# Designing a minibinder against a bacterial restriction endonuclease type IV Mrr domain-containing protein

Target sequence: MPWFDIIELLNRDPAVAHQIHARKWEEIIAGAYERAGFDEVTLTPRSGDLGRDVIAVKRGLGIVRVIDQVKAYGPGHLVTADDVRALLGVLQGDKASKGFLTTTSDFAPKLCDDILLKPFMPAQLELINGKALLARLRELAKKA

Starting binder sequence: DLKDYDPDDKKDRKELDKLATKKYKSLSKEKQKEAEKITKDMVRNAKSPESMQEVLFEIQKVIVEMN

Here is the predicted structure of the unmutated complex.
């Protein structure tokens, strides 16, 4: 199923987002980076990837390296501060230019007010919840 | 004129990419470091994977106009 057809399905029934496997979400997000003009977009293997689900590299302007970690959680399963801290560690070790943590669900309350996480957001790490993900995919589909 | 380039036009995006890459390679090492810093700062301002197309487009415009 082409990912544009998936977006139309999600517009009719957002609950379908939780029936789509995590690897498919990774493919959809990788496609967004390819359309943005990144030179190399890699979907890492399910194991041994050290939490770097999508890696996008742009060359010729210096090197821009973006990591997008995908948390395809079910309804009510919130991304925690521990999940975010783990990704921050990955971003520092990988020397990524910027990271995104993208989830089909939502983030725990007060996560953005966490004094240990706040200094890294939004510049180094951006958090994308399910509503924002769907809205942004709709925008991408319009440009197709 | 760079303001005539349409960020939603694939042909314009590819042309601007070529111009920016050529310009970047022609810059002094000092100016390349400046361009890399600008690029890093603008990428950090990106709000989503989807907005990255526009961010890269704007970075390329900045680099093409560097002295």
């Amino acid at each position: 199923m082409p990912w544009f057809d998936i977006i139309e399905l999600l517009n009719r029934d957002p609950a379908v987002a939780h029936q789509i496997h995590a690897r498919k979400w990774e493919e959809i997000i990788a496609g967004a980076y390819e359309r943005a003009g990144f030179d190399e977009v890699t979907l890492t293997p399910r194991s041994g990837d050290l939490g770097r689900d999508v890696i996008a590299v742009k060359r010729g302007l210096g090197i821009v390296r973006v990591i997008d970690q995908v948390k395809a959680y079910g309804p009510g399963h919130l991304v925690t501060a521990d999940d975010v801290r783990a990704l921050l560690g990955v971003l520092q070790g990988d020397k990524a230019s910027k990271g995104f943590l993208t989830t089909t669900s939502d983030f725990a309350p007060k996560l953005c007010d966490d004094i240990l996480l706040k200094p890294f957001m939004p510049a180094q790490l951006e958090l994308i919840n399910g509503k924002a993900l769907l809205a942004r995919l709709r925008e991408l589909a319009k440009k197709a | 004129d760079l303001k005539d380039y349409d960020p939603d036009d694939k042909k314009d995006r590819k042309e601007l990419d070529k111009l920016a890459t050529k310009k970047y390679k022609s810059l002094s090492k000092e100016k390349q470091k400046e361009a890399e810093k600008i690029t890093k700062d603008m990428v950090r301002n990106a709000k989503s994977p989807e907005s990255m197309q526009e961010v890269l487009f704007e970075i390329q415009k900045v680099i093409v106009e560097m002295n």

Nothing was measured in the laboratory: every structure and every effect described here is a computational prediction.

## 1. E36F + R44K + P49K

This design was predicted to bind much more weakly than its parent, the starting binder, and had no reliable docked structure. In the parent, E36 lay against target G62, R44 against target A123 and Q124, and loop residue P49 against target Y33, F100 and I128. A charged, flexible lysine may be a poor substitute for proline on that nonpolar patch, although any of the mutations could have contributed. None was kept.

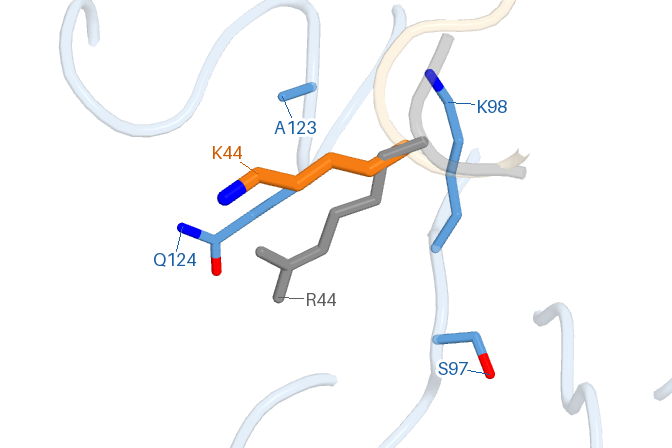
R44K overlaid on the parent's pose near target S97, K98, A123 and Q124, with the old side chain gray, the new one orange and target residues blue. Only one of the repeated predictions is pictured each time, with dashes for its possible hydrogen bonds; the text follows the consensus of the predictions, so the two can differ.

## 2. Y24L + E36N + Q60N

The predicted effect was strongly negative, and the model could not place the binder with confidence. All three original residues touched one target loop: binder Y24 covered G60, L61 and G62, binder E36 met G62, and binder Q60 met L61. Each replacement was shorter, so together they may have left this loop poorly covered. The parent was retained.

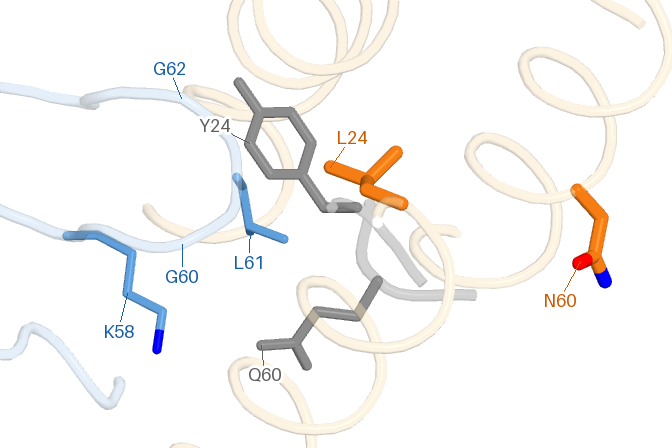
Q60N and Y24L overlaid on the parent's pose near target K58, G60, L61 and G62.

## 3. A20V + Y24L + K47S

Predicted binding was again much weaker, with no dependable pose, and the design was dropped. Binder A20 had only grazed target G60 and L61. Binder K47 had hydrogen-bonded to target R136 through its backbone, which serine could in principle also do. The mutation shared with design 2 was Y24L, suggesting, without proving, that leucine covers the glycine-rich loop less well than a flat ring.

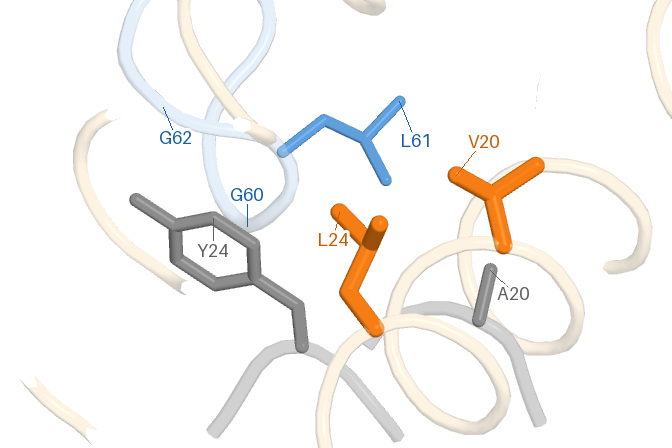
Y24L and A20V overlaid on the parent's pose beside target G60, L61 and G62.

## 4. R13S + Y24F + I63L

Predicted binding was essentially unchanged, so the parent stayed. Binder F24 covered target G60, L61 and G62 as tyrosine had, suggesting that the hydroxyl was dispensable. Binder L63 preserved the contact with target L61, which binder I59 now also touched. Neither arginine nor serine at binder position 13 made a lasting contact.

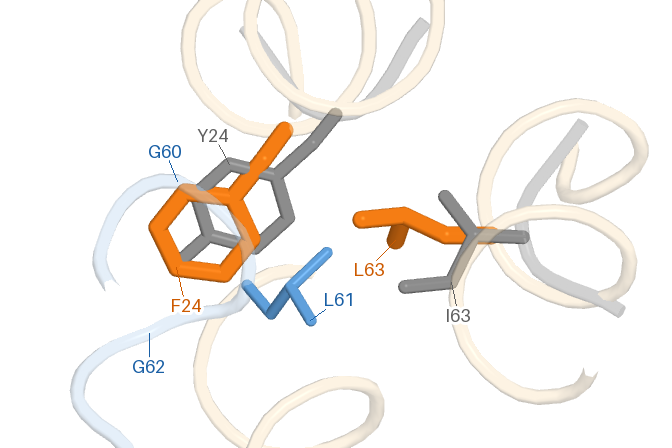
Y24F and I63L beside target G60, L61 and G62.

## 5. M52F + E54R + L56R

These helix 3 mutations had a large negative predicted effect and left the docking uncertain. In the parent, M52 packed against target F38 and F100, L56 against target F38 and K58, and E54 formed a salt bridge with target K143. A rigid ring may not fit where methionine did, and arginine at position 56 would bring positive charge to a nonpolar contact beside a lysine. The design was discarded.

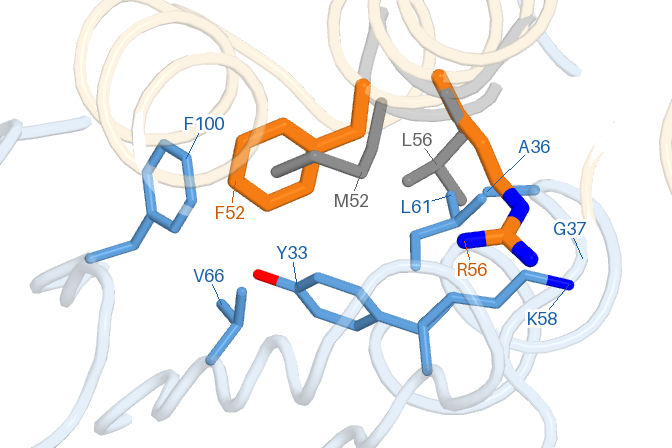
L56R and M52F overlaid on the parent's pose among target Y33, A36, G37, K58, L61, V66 and F100.

## 6. T39S + S51T + E54K

This design was predicted to bind more tightly and became the parent. In helix 2, T39 had only brushed target L61 and V64, whereas S39 packed against L61 and hydrogen-bonded to its backbone. Binder I59 also gained contact with that leucine, while position 51 made no stable contact before or after.

E54K replaced the salt bridge to target K143 with a close pair of positive charges, so that bridge was evidently not essential. A better grip on the target loop plausibly outweighed its loss, but the mutations were not tested separately.

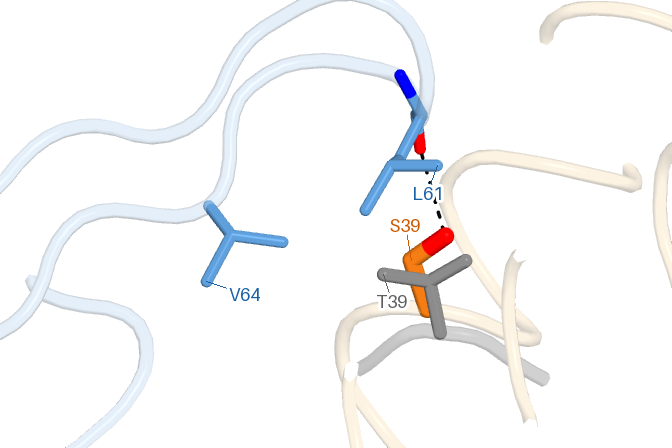
T39S beside target L61 and V64.

## 7. K47P + E50N + L56V

The predicted effect was negative despite several new contacts, and the parent was kept. Binder P47 made a backbone hydrogen bond to target R136. Binder N50 gave up the glutamate's salt bridge to target K143, but hydrogen-bonded to target E139 and the R136 backbone and packed against R136 and L140.

Meanwhile, the smaller V56 still touched target K58 but no longer F38. Binder D17 lost its salt bridge to target K58, and binder Y24 lost target G60 and G62. The gains at one end of the interface apparently did not repay these losses.

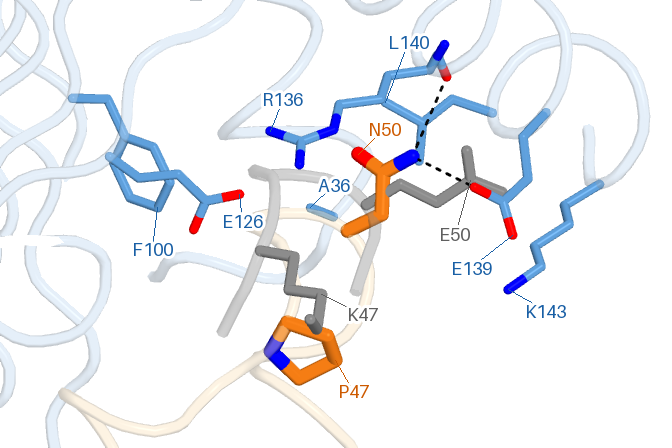
E50N and K47P near target A36, F100, E126, R136, E139, L140 and K143.

## 8. R44W + E50Q + I59M

The binder was predicted to bind far more weakly, with no trustworthy placement, and these mutations were rejected. Binder R44 had hydrogen-bonded to the backbone of target S97 and packed against A123 and Q124, an arrangement that bulky tryptophan would probably struggle to reproduce. E50Q also removed the charge that paired with target K143, and I59M altered a contact with target L61.

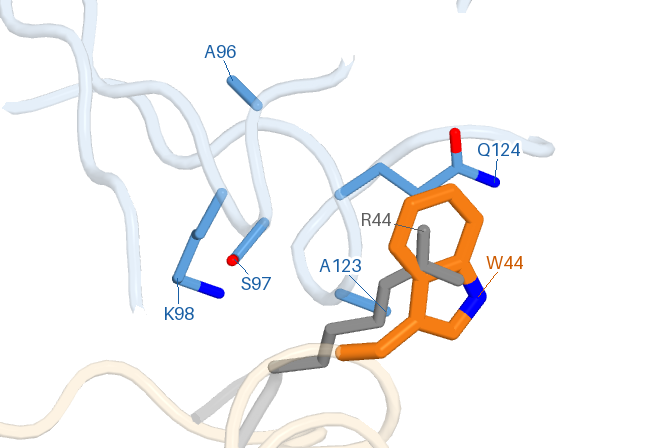
R44W near target A96, S97, K98, A123 and Q124.

## 9. S39Y + K47P + L56V

A large negative effect was predicted, and the parent stood. No convincing complex emerged, whereas design 7 had still docked with K47P and L56V. This casts suspicion on S39Y, since tyrosine may be too large where serine reached the backbone of target L61. The comparison was imperfect, however, because design 7 also carried E50N.

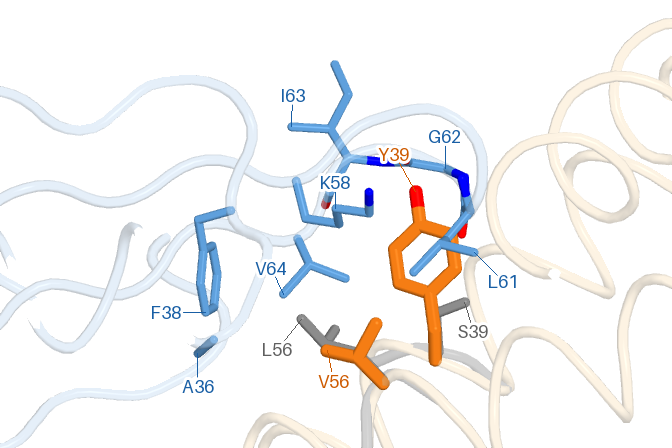
S39Y and L56V overlaid on the parent's pose near target A36, F38, K58, L61, G62, I63 and V64.

## 10. D9N + K10M + T21I

Tighter binding was predicted, and all three mutations were carried forward. The new side chains touched little: binder N9 made no lasting contact, M10 just reached target K143 and A144, and I21 skimmed target G60 as threonine had.

Elsewhere, binder V43 gained packing and a backbone hydrogen bond with target K98, while binder R44 and A46 lost their backbone bonds to it. Binder S48 gained a hydrogen bond to target E126, and binder S39 stopped packing against target L61. These exchanges did not clearly explain the improvement.

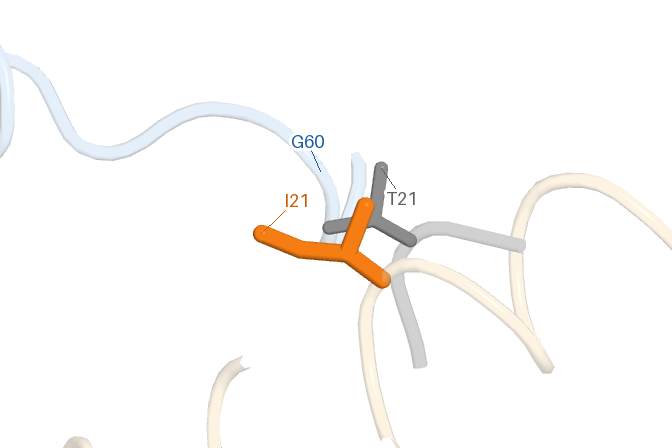
T21I beside target G60.

## 11. R13F + I21S + A46P

The predicted effect was strongly positive, making this design the parent. In helix 1, R13 had lain at the edge of target R35 and K143, both positively charged. F13 instead packed against target G37, where the lack of a side chain can let a ring approach the backbone. Binder M10 now packed against target K143 and A144, and binder R44 against target Q124.

Binder S21 only grazed target R59 and G60, and P46 had no steady contact, though proline may have stiffened its loop. Contacts from binder S48 to target E126 and binder L56 to target G37 disappeared. Better seating of helix 1 is a plausible explanation, but no mutation could be credited alone.

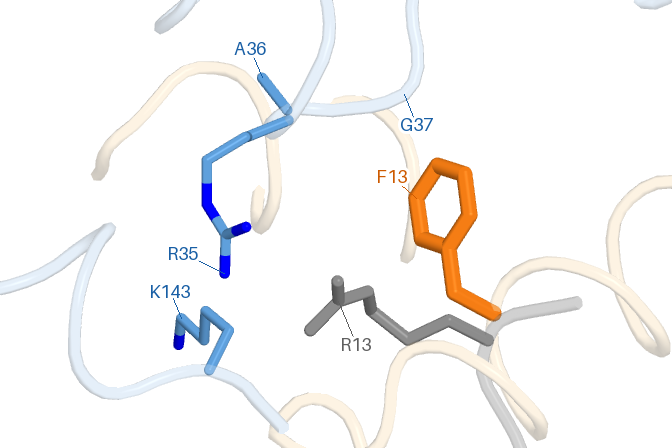
R13F near target R35, A36, G37 and K143.

## 12. S21I + Q53R + Q60M

This combination was predicted to bind much more weakly and was not kept. Binder Q53 had packed against target A36, L140 and K143 and hydrogen-bonded to K143. R53 lost the K143 contacts and bonded to the backbone of target R35, close to that residue's positive charge. Binder D8 lost its bonds to target K143 and A144, and binder M10 its packing against K143.

Binder M60 still touched target L61, and I21, which packed against target G60, had been tolerated in design 10. Disruption around target K143 therefore seemed the likeliest cause.

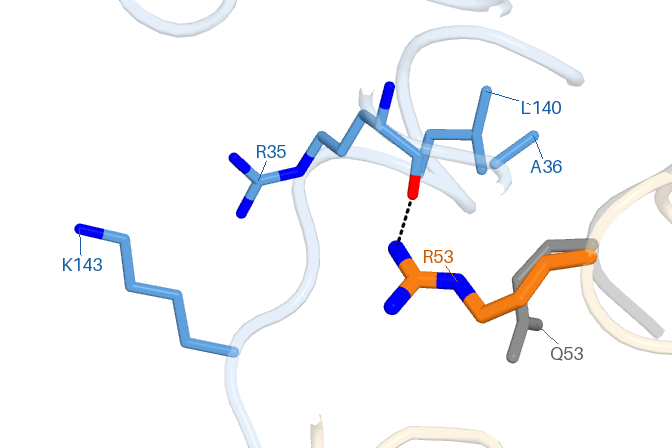
Q53R among target R35, A36, L140 and K143.

## 13. M10K + E50D + Q53E

Predicted binding weakened, leaving the parent in place. Binder E53 formed a salt bridge with target K143 but no longer packed against L140, and binder D50 barely reached target R136. Binder K10 lost methionine's packing against target K143 and A144 and sat near the like charge of target R35. Binder positions 8 and 10 both lost their backbone bonds to target A144. The new salt bridge apparently could not compensate for the loosened hold on the target's C-terminus.

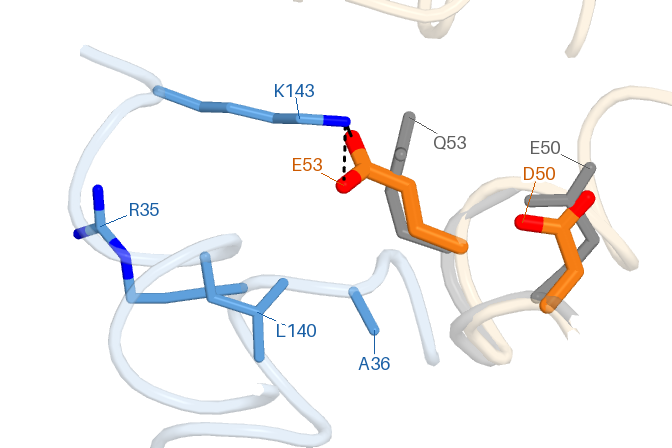
Q53E and E50D near target R35, A36, L140 and K143.

## 14. M10E + E36Y + K54W

The predicted effect was large and negative, with no credible pose, so the design was set aside. M10E put a charge where methionine had packed against the target's C-terminus, and K54W removed a salt bridge that the lysine made with target E139 in this parent. E36Y placed a ring by target G62, as E36F had in design 1, hinting that this site may not accommodate one.

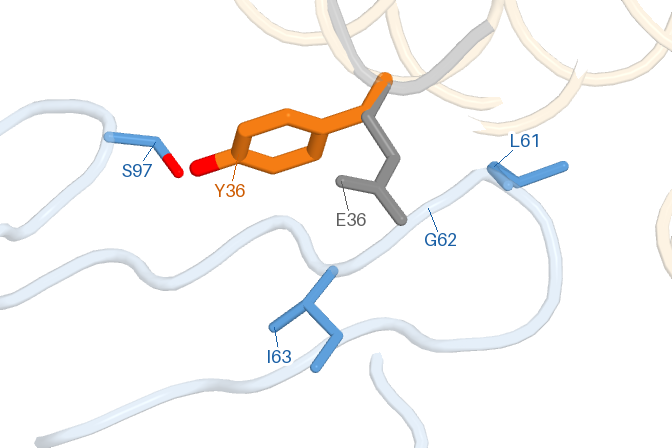
E36Y overlaid on the parent's pose near target L61, G62, I63 and S97.

## 15. D8N + F13L + R44K

Although chemically conservative, these mutations were predicted to make binding far weaker, and the binder's position became uncertain. D8N removed the charge paired with target K143, and F13L removed the ring on target G37. R44K, also present in design 1, replaced the guanidinium group with an amine that may not reach the backbone of target S97. None was adopted.

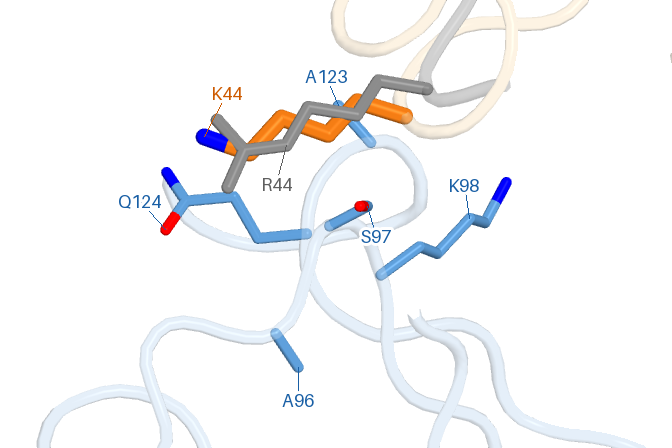
R44K overlaid on the parent's pose near target A96, S97, K98, A123 and Q124.

## 16. V43A + R44Y + Q53F

Much weaker binding was predicted, without a well-defined complex, and the parent was retained. Alanine offered less surface than binder V43 had presented to target V64 and K98. Phenylalanine could not make the hydrogen bond from binder Q53 to target K143. As with lysine and tryptophan, tyrosine at binder position 44 accompanied a steep decline, though that position was never changed alone.

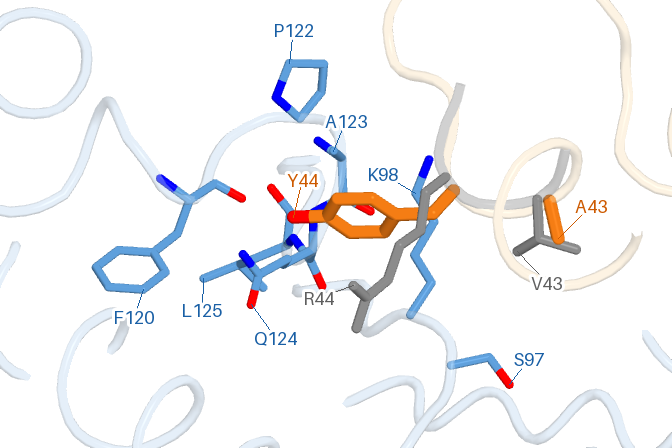
R44Y and V43A overlaid on the parent's pose near target S97, K98, F120, P122, A123, Q124 and L125.

## The final design

The best was design 11, which had a confidently modelled interface and was predicted to bind much more tightly than the starting binder. It carried D9N + K10M + R13F + T21S + T39S + A46P + S51T + E54K.

Final binder sequence: DLKDYDPDNMKDFKELDKLASKKYKSLSKEKQKEAEKISKDMVRNPKSPETMQKVLFEIQKVIVEMN

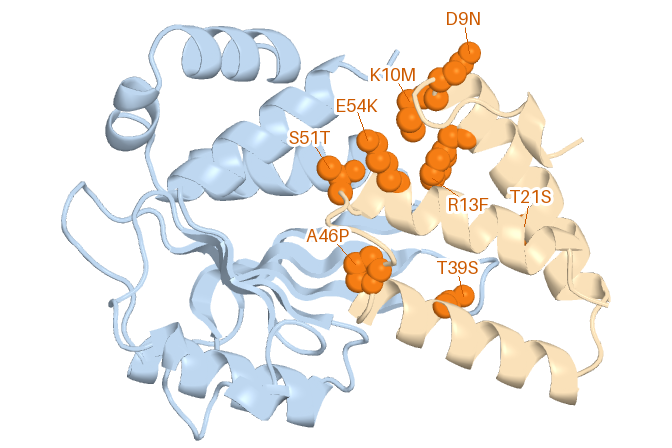
The whole final complex, with the target pale blue, the binder pale orange and side chains that differ from the start as orange spheres.

## What the target wants from a binder

Because mutations came in groups, these preferences are inferences. Around the target's G60–G62 loop, the predictions favored an aromatic ring at binder position 24, a small hydrogen-bonding serine at 39, glutamate at 36, and I59, Q60 and isoleucine or leucine at 63 against target L61. They favored binder M52 and L56 on the nonpolar patch at target F38 and F100, with binder D17 pairing with target K58. Beside target K98, they favored binder V43 for packing and R44 for reaching the target's S97 backbone.

Near the target's C-terminus, the preferred binder had D8 pairing with K143, M10 packing on K143 and A144, neutral Q53 hydrogen-bonding to K143, and K54 pairing with E139. Binder F13 covered target G37.

The predictions argued against replacing binder R44, putting large rings at binder positions 36 or 39, shortening or charging binder L56, and placing charges at binder positions 10 or 53, especially positive ones near target R35. New polar contacts did not improve predicted binding when established packing was lost alongside them.